# Side-chain chemistry at a nanobody interface with a Turicibacter ferredoxin

A helical protein surface that mixes charged and greasy side chains poses a chemical problem: a binder must cover the nonpolar parts without burying polar groups that have no partner. The target here was such a surface on a Turicibacter ferredoxin, possibly one domain of the protein, and the binder was a 119-residue nanobody. All structures and binding outcomes were predicted computationally, and none was measured.

Target sequence: MSTRYQECVDECLACMKACNFCFNACLIDDHMEPFAHCIHLTKDCADICSFVAKALSSQTNFKNQLCQVCAEICRVCSVECMKHAHTYQHCLRCAQACESCAIACDKVLEVY

Starting nanobody: QVQLVESGGGLVQAGGSLRLSCAASGITTDNALNGWYRQAPGKERELVAGILGLGTSTYYADSVKGRFTISRDNAKNTVYLQMNSLKPEDTAVYYCAAVDLYDPPDPYWGQGTQVTVSS

A model of the two together, with the target as the first chain:
Amino acid sequence: MSTRYQECVDECLACMKACNFCFNACLIDDHMEPFAHCIHLTKDCADICSFVAKALSSQTNFKNQLCQVCAEICRVCSVECMKHAHTYQHCLRCAQACESCAIACDKVLEVY
Amino acid sequence: QVQLVESGGGLVQAGGSLRLSCAASGITTDNALNGWYRQAPGKERELVAGILGLGTSTYYADSVKGRFTISRDNAKNTVYLQMNSLKPEDTAVYYCAAVDLYDPPDPYWGQGTQVTVSS
């Protein structure tokens, strides 16, 4: 497996962890309403990242389609988490992980 | 110690442009979440634009999308806000902010620069 595929798997796993942590932290906050979009997006992002990590590890024939969707969802999630990242560390960490993951997915796509 | 110094504010006619600069010292722009906030008289401070450490994630408030662009020059350790098609509603004190990605308990703030957009 090439270095960029290995990096993408690792970044997807790190992003899944950060998004799941952020999802839970936003849900248990007493003032949940400002986080409504963050909650939905972190759930979607964690799910796609988990799937892509598994798919790339098994050398899927659909890496381009999966990485394109993953990068798009990660970009949207990163931007949403940035709204709260000056105040909430879990949002900062999620935004960082999503930014790194989107870049790693893009590098897989750039092989073509 | 961290310092953020804003410049580039001033008086401009509606439809005009301004470029704000935030020169940072004591923190590097590629190791920070950098943002621009604004506060109009009698209103709460609001996040206008943000740029994350790798520079690919950028945020814009709906009220400025398509008109404002955040960017940075890591070699000059400076963050910019290009403001085009300015409206009187954009009149505010603009503050740059930075959160250190590796020591993030509180954001650092500049002292602010006044932007006034006249009809």

Residues are numbered sequentially along each chain, without an antibody numbering scheme. In the starting model, the binder's CDR2 loop lay across target S78, V79, M82, E99 and I103, while CDR1 and CDR3 met target H86 and L92. Every substitution was made in the binder, and each mutant was compared with its parent, the best design at that point.

## CDR2 and neighbouring positions

Where G55R was made, predicted affinity fell steeply. In the parent, the backbone of this CDR2 glycine hydrogen-bonded to target E99, whereas the mutant could not be placed reliably on the target. Arginine might seem a natural partner for glutamate, but the loop probably needed the small size or backbone freedom of glycine.

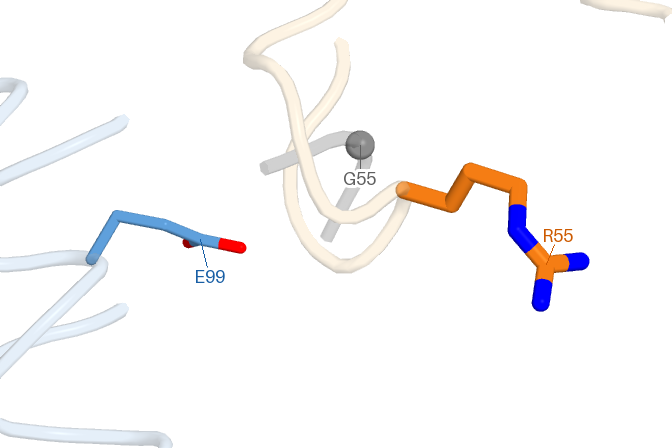
G55R beside target E99, with the old side chain in gray, the new one in orange and target residues in blue. Only one of the repeated predictions is pictured each time, with dashes for its possible hydrogen bonds; the text follows the consensus of the predictions, so the two can differ.

Once G35E+L52R+L101I was adopted, the binder was predicted to bind far more loosely, and its position became uncertain. In the parent, G35 of CDR1 had grazed target H86, L52 of CDR2 had rested against target M82, A95, Q96 and E99, and L101 of CDR3 had contacted target L92, R93 and Q96. Crowding by the new charged side chains was plausible, but no single substitution could be blamed.

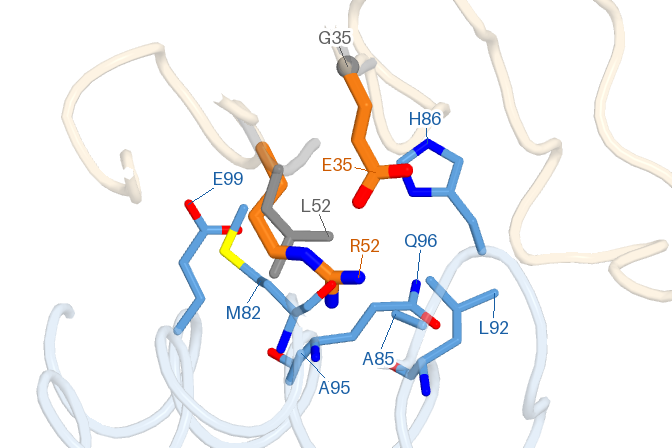
L52R and G35E laid onto the parent's pose, with target residues including M82, H86, L92 and E99.

The T58I mutant was a much stronger predicted binder and became the parent. Threonine and isoleucine at this CDR2 position both made only glancing contact with target V79 and M82, so the contacts did not explain the gain. A more hydrophobic side chain may have helped to support the loop.

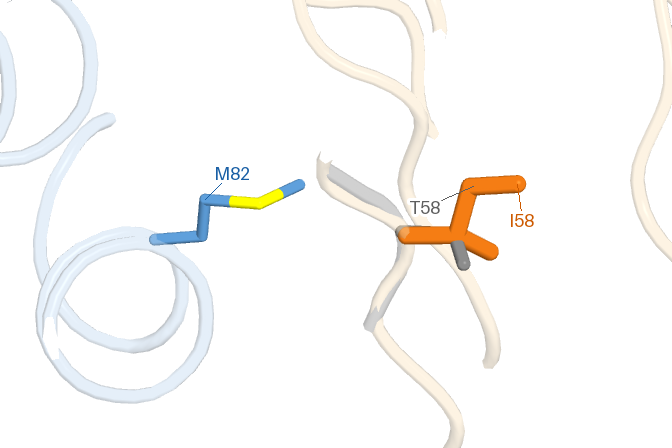
T58I near target M82.

## The surface around target M82, H86 and L92

L33Y made predicted binding stronger and was carried forward. In CDR1, the parent's leucine had contacted target A85 and L92. Tyrosine kept these, extended over target M82 and H86, and formed hydrogen bonds to the M82 backbone and, through its own backbone, to H86. Binder Y59 also gained contact with M82. A broad ring with a polar tip appeared to suit this mixed patch.

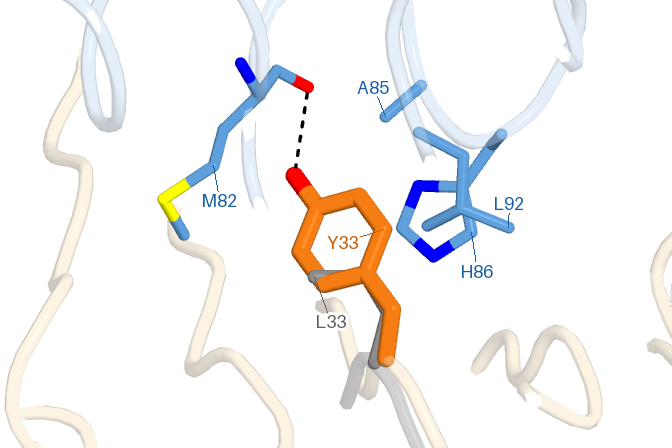
L33Y with target M82, A85, H86 and L92.

Where L52G was made, predicted affinity slipped. The CDR2 leucine had lain against target M82, A95 and E99, while glycine only brushed M82 and E99. Binder G53 gained a backbone hydrogen bond to E99, and binder S57 and V99 gained contacts with target M82 and L92, respectively. These evidently did not make up for the lost nonpolar bulk.

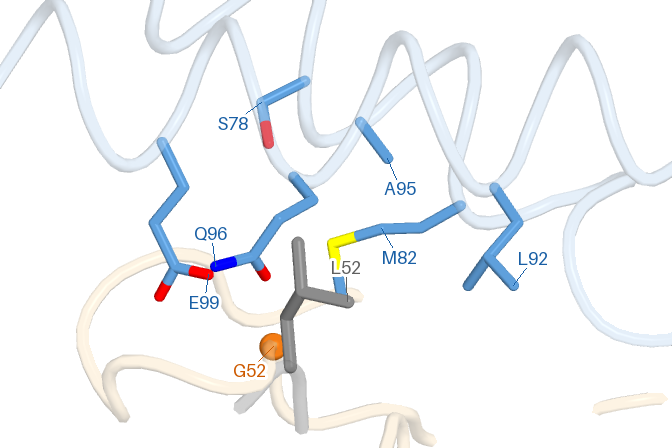
L52G with target residues including M82, A95 and E99.

Once V99T+L101Y+P107T was adopted in CDR3, the binder was predicted to bind more tightly, and this mutant became the parent. Binder T99 hydrogen-bonded to target H86, where valine had offered only nonpolar contact. T107 bonded to the H86 backbone, which lay on a residue that proline had scarcely reached. Y101 kept leucine's contacts with target L92 and Q96 but lost its backbone bond to target R93.

Nearby, binder D103 gained a hydrogen bond to target Q89 and binder P105 met target L92, while binder Y33 and Y37 lost their bonds to H86. The new polar pairing may have helped, but the credit belonged to the whole set.

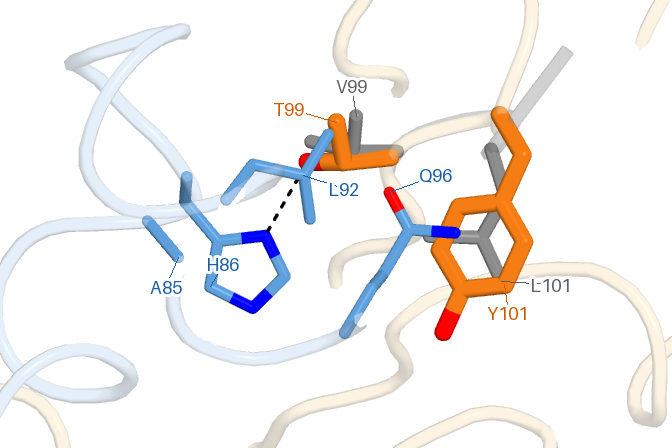
L101Y and V99T with target A85, H86, L92 and Q96.

## The flanks of CDR2 and adjoining residues

The T56H+Y59V+A97N mutant was a far weaker predicted binder than its parent. In CDR2, H56 kept the backbone bond to target E99 but lacked threonine's side-chain bond, and V59 still contacted target V79, M82 and K83. In CDR3, N97 remained as marginal to target H86 as alanine had been. Binder Y33 and T99 lost their bonds to target M82 and H86, and binder Y101 left target L92. The disturbance thus spread beyond the changed positions and could not be assigned to one of them.

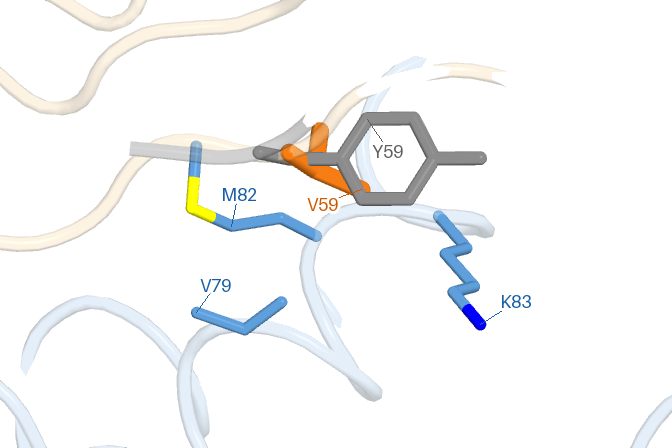
Y59V with target V79, M82 and K83.

Y59E made predicted binding much weaker. The CDR2 tyrosine had covered target V79, M82 and K83, but glutamate retained only M82 and formed no salt bridge with the lysine. Framework residues Y37 and L47 of the binder also lost contact with target H86 and K83, respectively. This patch seemed to reward nonpolar coverage more than a complementary charge.

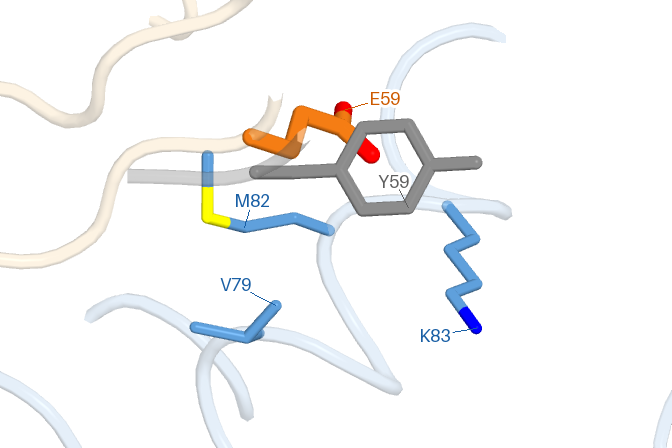
Y59E with target V79, M82 and K83.

Where L54D was made, predicted affinity declined. The CDR2 leucine had contacted target E99, S100 and I103 and made a backbone bond to E99, whereas aspartate held no lasting contact. Binder G55, T56 and S57 also lost interactions with target E99, I103 and S78, respectively, although S57 gained a bond to E99. A short, acidic side chain was probably repelled by E99 and poorly suited to covering I103.

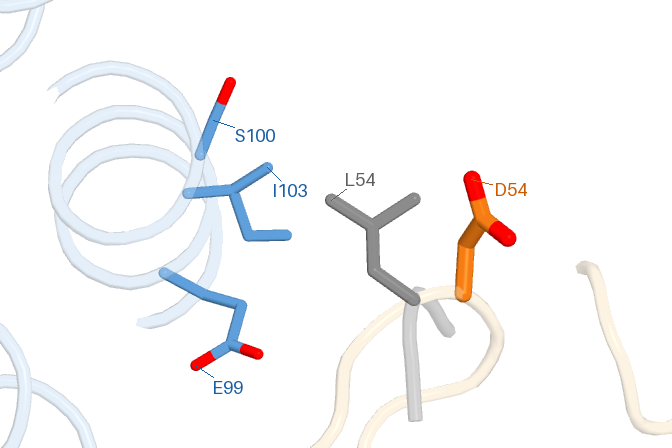
L54D with target E99, S100 and I103.

Once G50A was adopted in CDR2, the binder was predicted to bind more loosely. Both residues only grazed target M82. However, binder Y33 lost its bond to the M82 backbone and its contact with target L92, and binder T99 lost its bond to target H86, although binder Y37 regained one. Even a methyl group may have been enough to displace these neighbours.

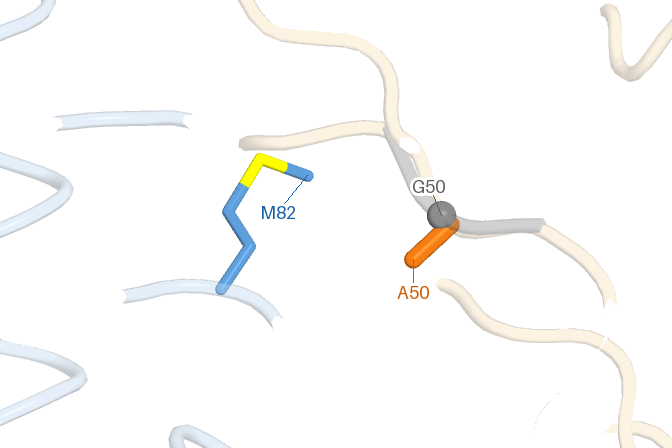
G50A near target M82.

The I58L mutant was about equal to its parent in predicted binding, so isoleucine stayed. Leucine made the same faint contacts with target V79 and M82. Together with T58I, this suggested that hydrophobic character mattered more here than the exact branching of the side chain.

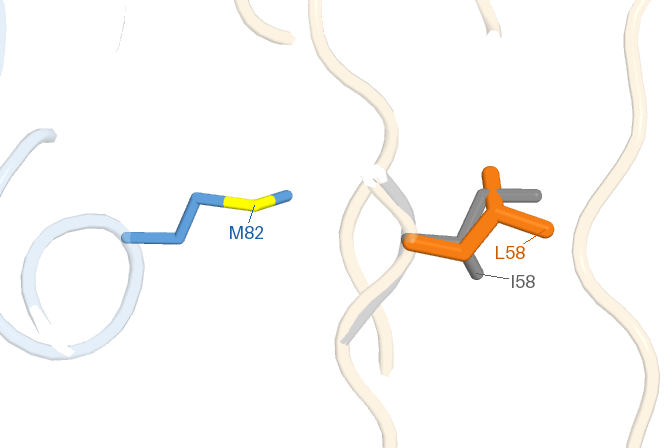
I58L near target M82.

## CDR1 and CDR3 opposite target H86

Y33K made predicted binding far weaker. Tyrosine had spanned target M82, A85, H86 and L92 and bonded to the M82 backbone, while the lysine mutant yielded no trustworthy arrangement. Since leucine had also supported a complex, the likely problem was a charge placed against a largely nonpolar patch, compounded by loss of the ring.

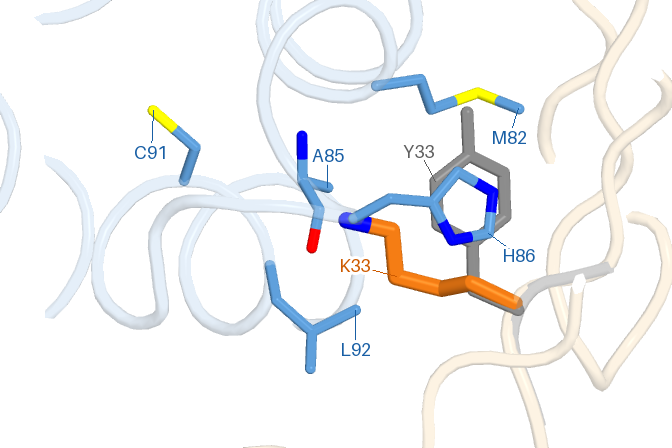
Y33K laid onto the parent's pose, with target M82, A85, H86, C91 and L92.

Where Y33F+A97E+T99V was introduced, predicted affinity dropped. Binder F33 contacted only target M82, without the hydrogen bond, and binder V99 merely brushed target H86 and L92. Binder E97, unlike alanine, lay against H86 and bonded to it, and binder W109 also reached H86. Meanwhile, binder T107 lost its bond to the H86 backbone and binder L47 left target K83. The result was consistent with useful hydroxyls at positions 33 and 99, but did not separate their removal from the added charge.

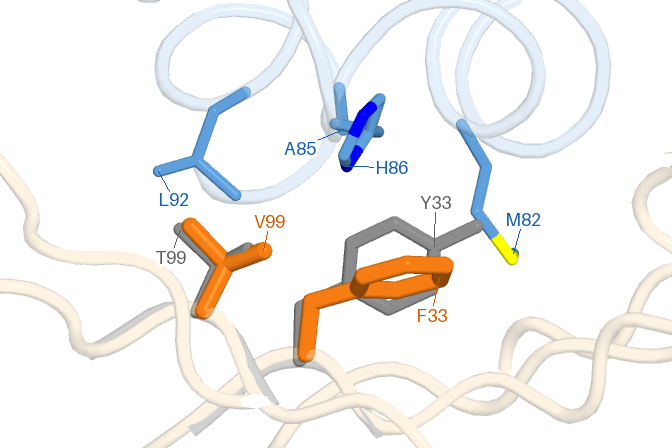
Y33F and T99V with target M82, A85, H86 and L92.

Once G35D was adopted, the binder was predicted to bind much more loosely and had no dependable placement. The CDR1 glycine had sat just within reach of target H86, probably leaving little room for a carboxylate. This agreed with the earlier mutant containing G35E, and here the acidic substitution alone was sufficient.

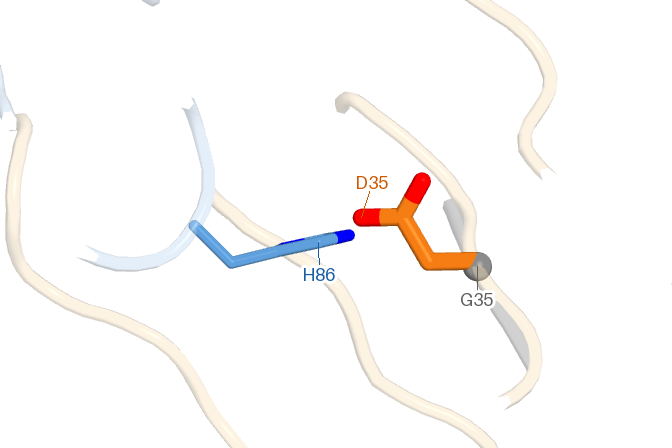
G35D laid onto the parent's pose beside target H86.

## The edges of the site

The L54K mutant was essentially no different from its parent in predicted binding, and leucine was retained. Lysine preserved the contacts with target E99, S100 and I103, including the backbone bond to E99. Its long aliphatic stem could apparently stand in for leucine as aspartate could not, although its positive charge brought no evident benefit.

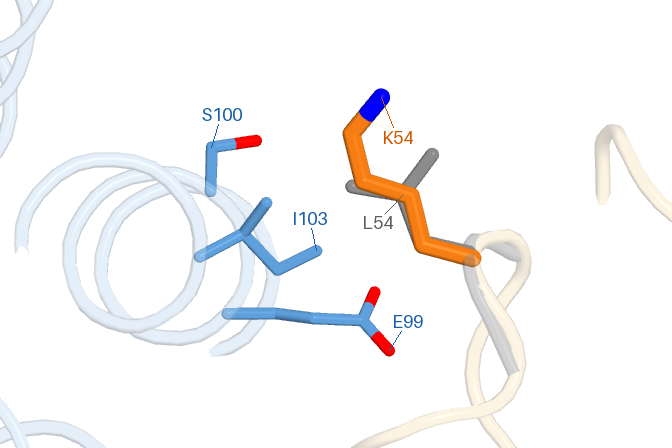
L54K with target E99, S100 and I103.

D100V left predicted binding about the same and was not kept. The CDR3 aspartate had only skimmed target L92, and valine made no persistent contact. Binder D103 lost its hydrogen bond to target Q89, which suggested that neither that bond nor the side chain at binder position 100 contributed much.

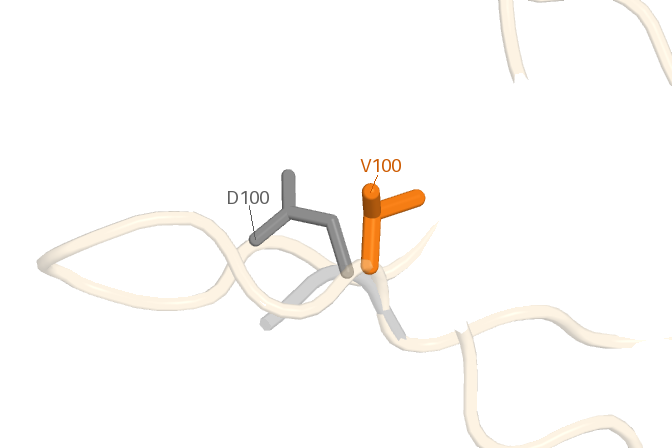
D100V, with no target residue close enough to be drawn.

## The resulting complex

The best design carried L33Y+T58I+V99T+L101Y+P107T. It was predicted to bind far more strongly than the starting nanobody, and its interface was modelled with confidence.

Final nanobody: QVQLVESGGGLVQAGGSLRLSCAASGITTDNAYNGWYRQAPGKERELVAGILGLGTSIYYADSVKGRFTISRDNAKNTVYLQMNSLKPEDTAVYYCAATDYYDPPDTYWGQGTQVTVSS

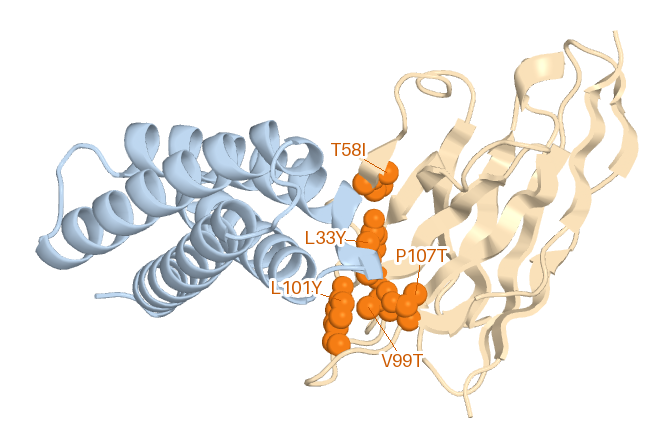
The whole final complex, with the target in pale blue, the binder in pale orange and side chains that differ from the start as orange spheres.

## What this target wants from a binder

The predictions favored broad, uncharged side chains over the target's nonpolar surface: tyrosine at binder position 33 across target M82, A85, H86 and L92, leucine at 52 against target M82 and A95, and tyrosine at 59 over target V79, M82 and K83. Position 58 favored isoleucine or leucine despite little direct contact. In CDR3, binder T99, Y101 and T107 were favored as a set, with the threonines bonding to target H86 and the tyrosine covering target L92 and Q96.

Target E99 was held largely by the backbone of binder residues 54 to 57, aided by the T56 hydroxyl. The models favored a long aliphatic segment at position 54, from either leucine or lysine, and retention of glycine at 35, 50 and 55. They disfavored acidic residues at 35, 54 and 59, lysine at 33, arginine at 55 and removal of the side chain at 52. Placing an opposite charge beside target E99 or K83 did not improve predicted binding in any mutant tested.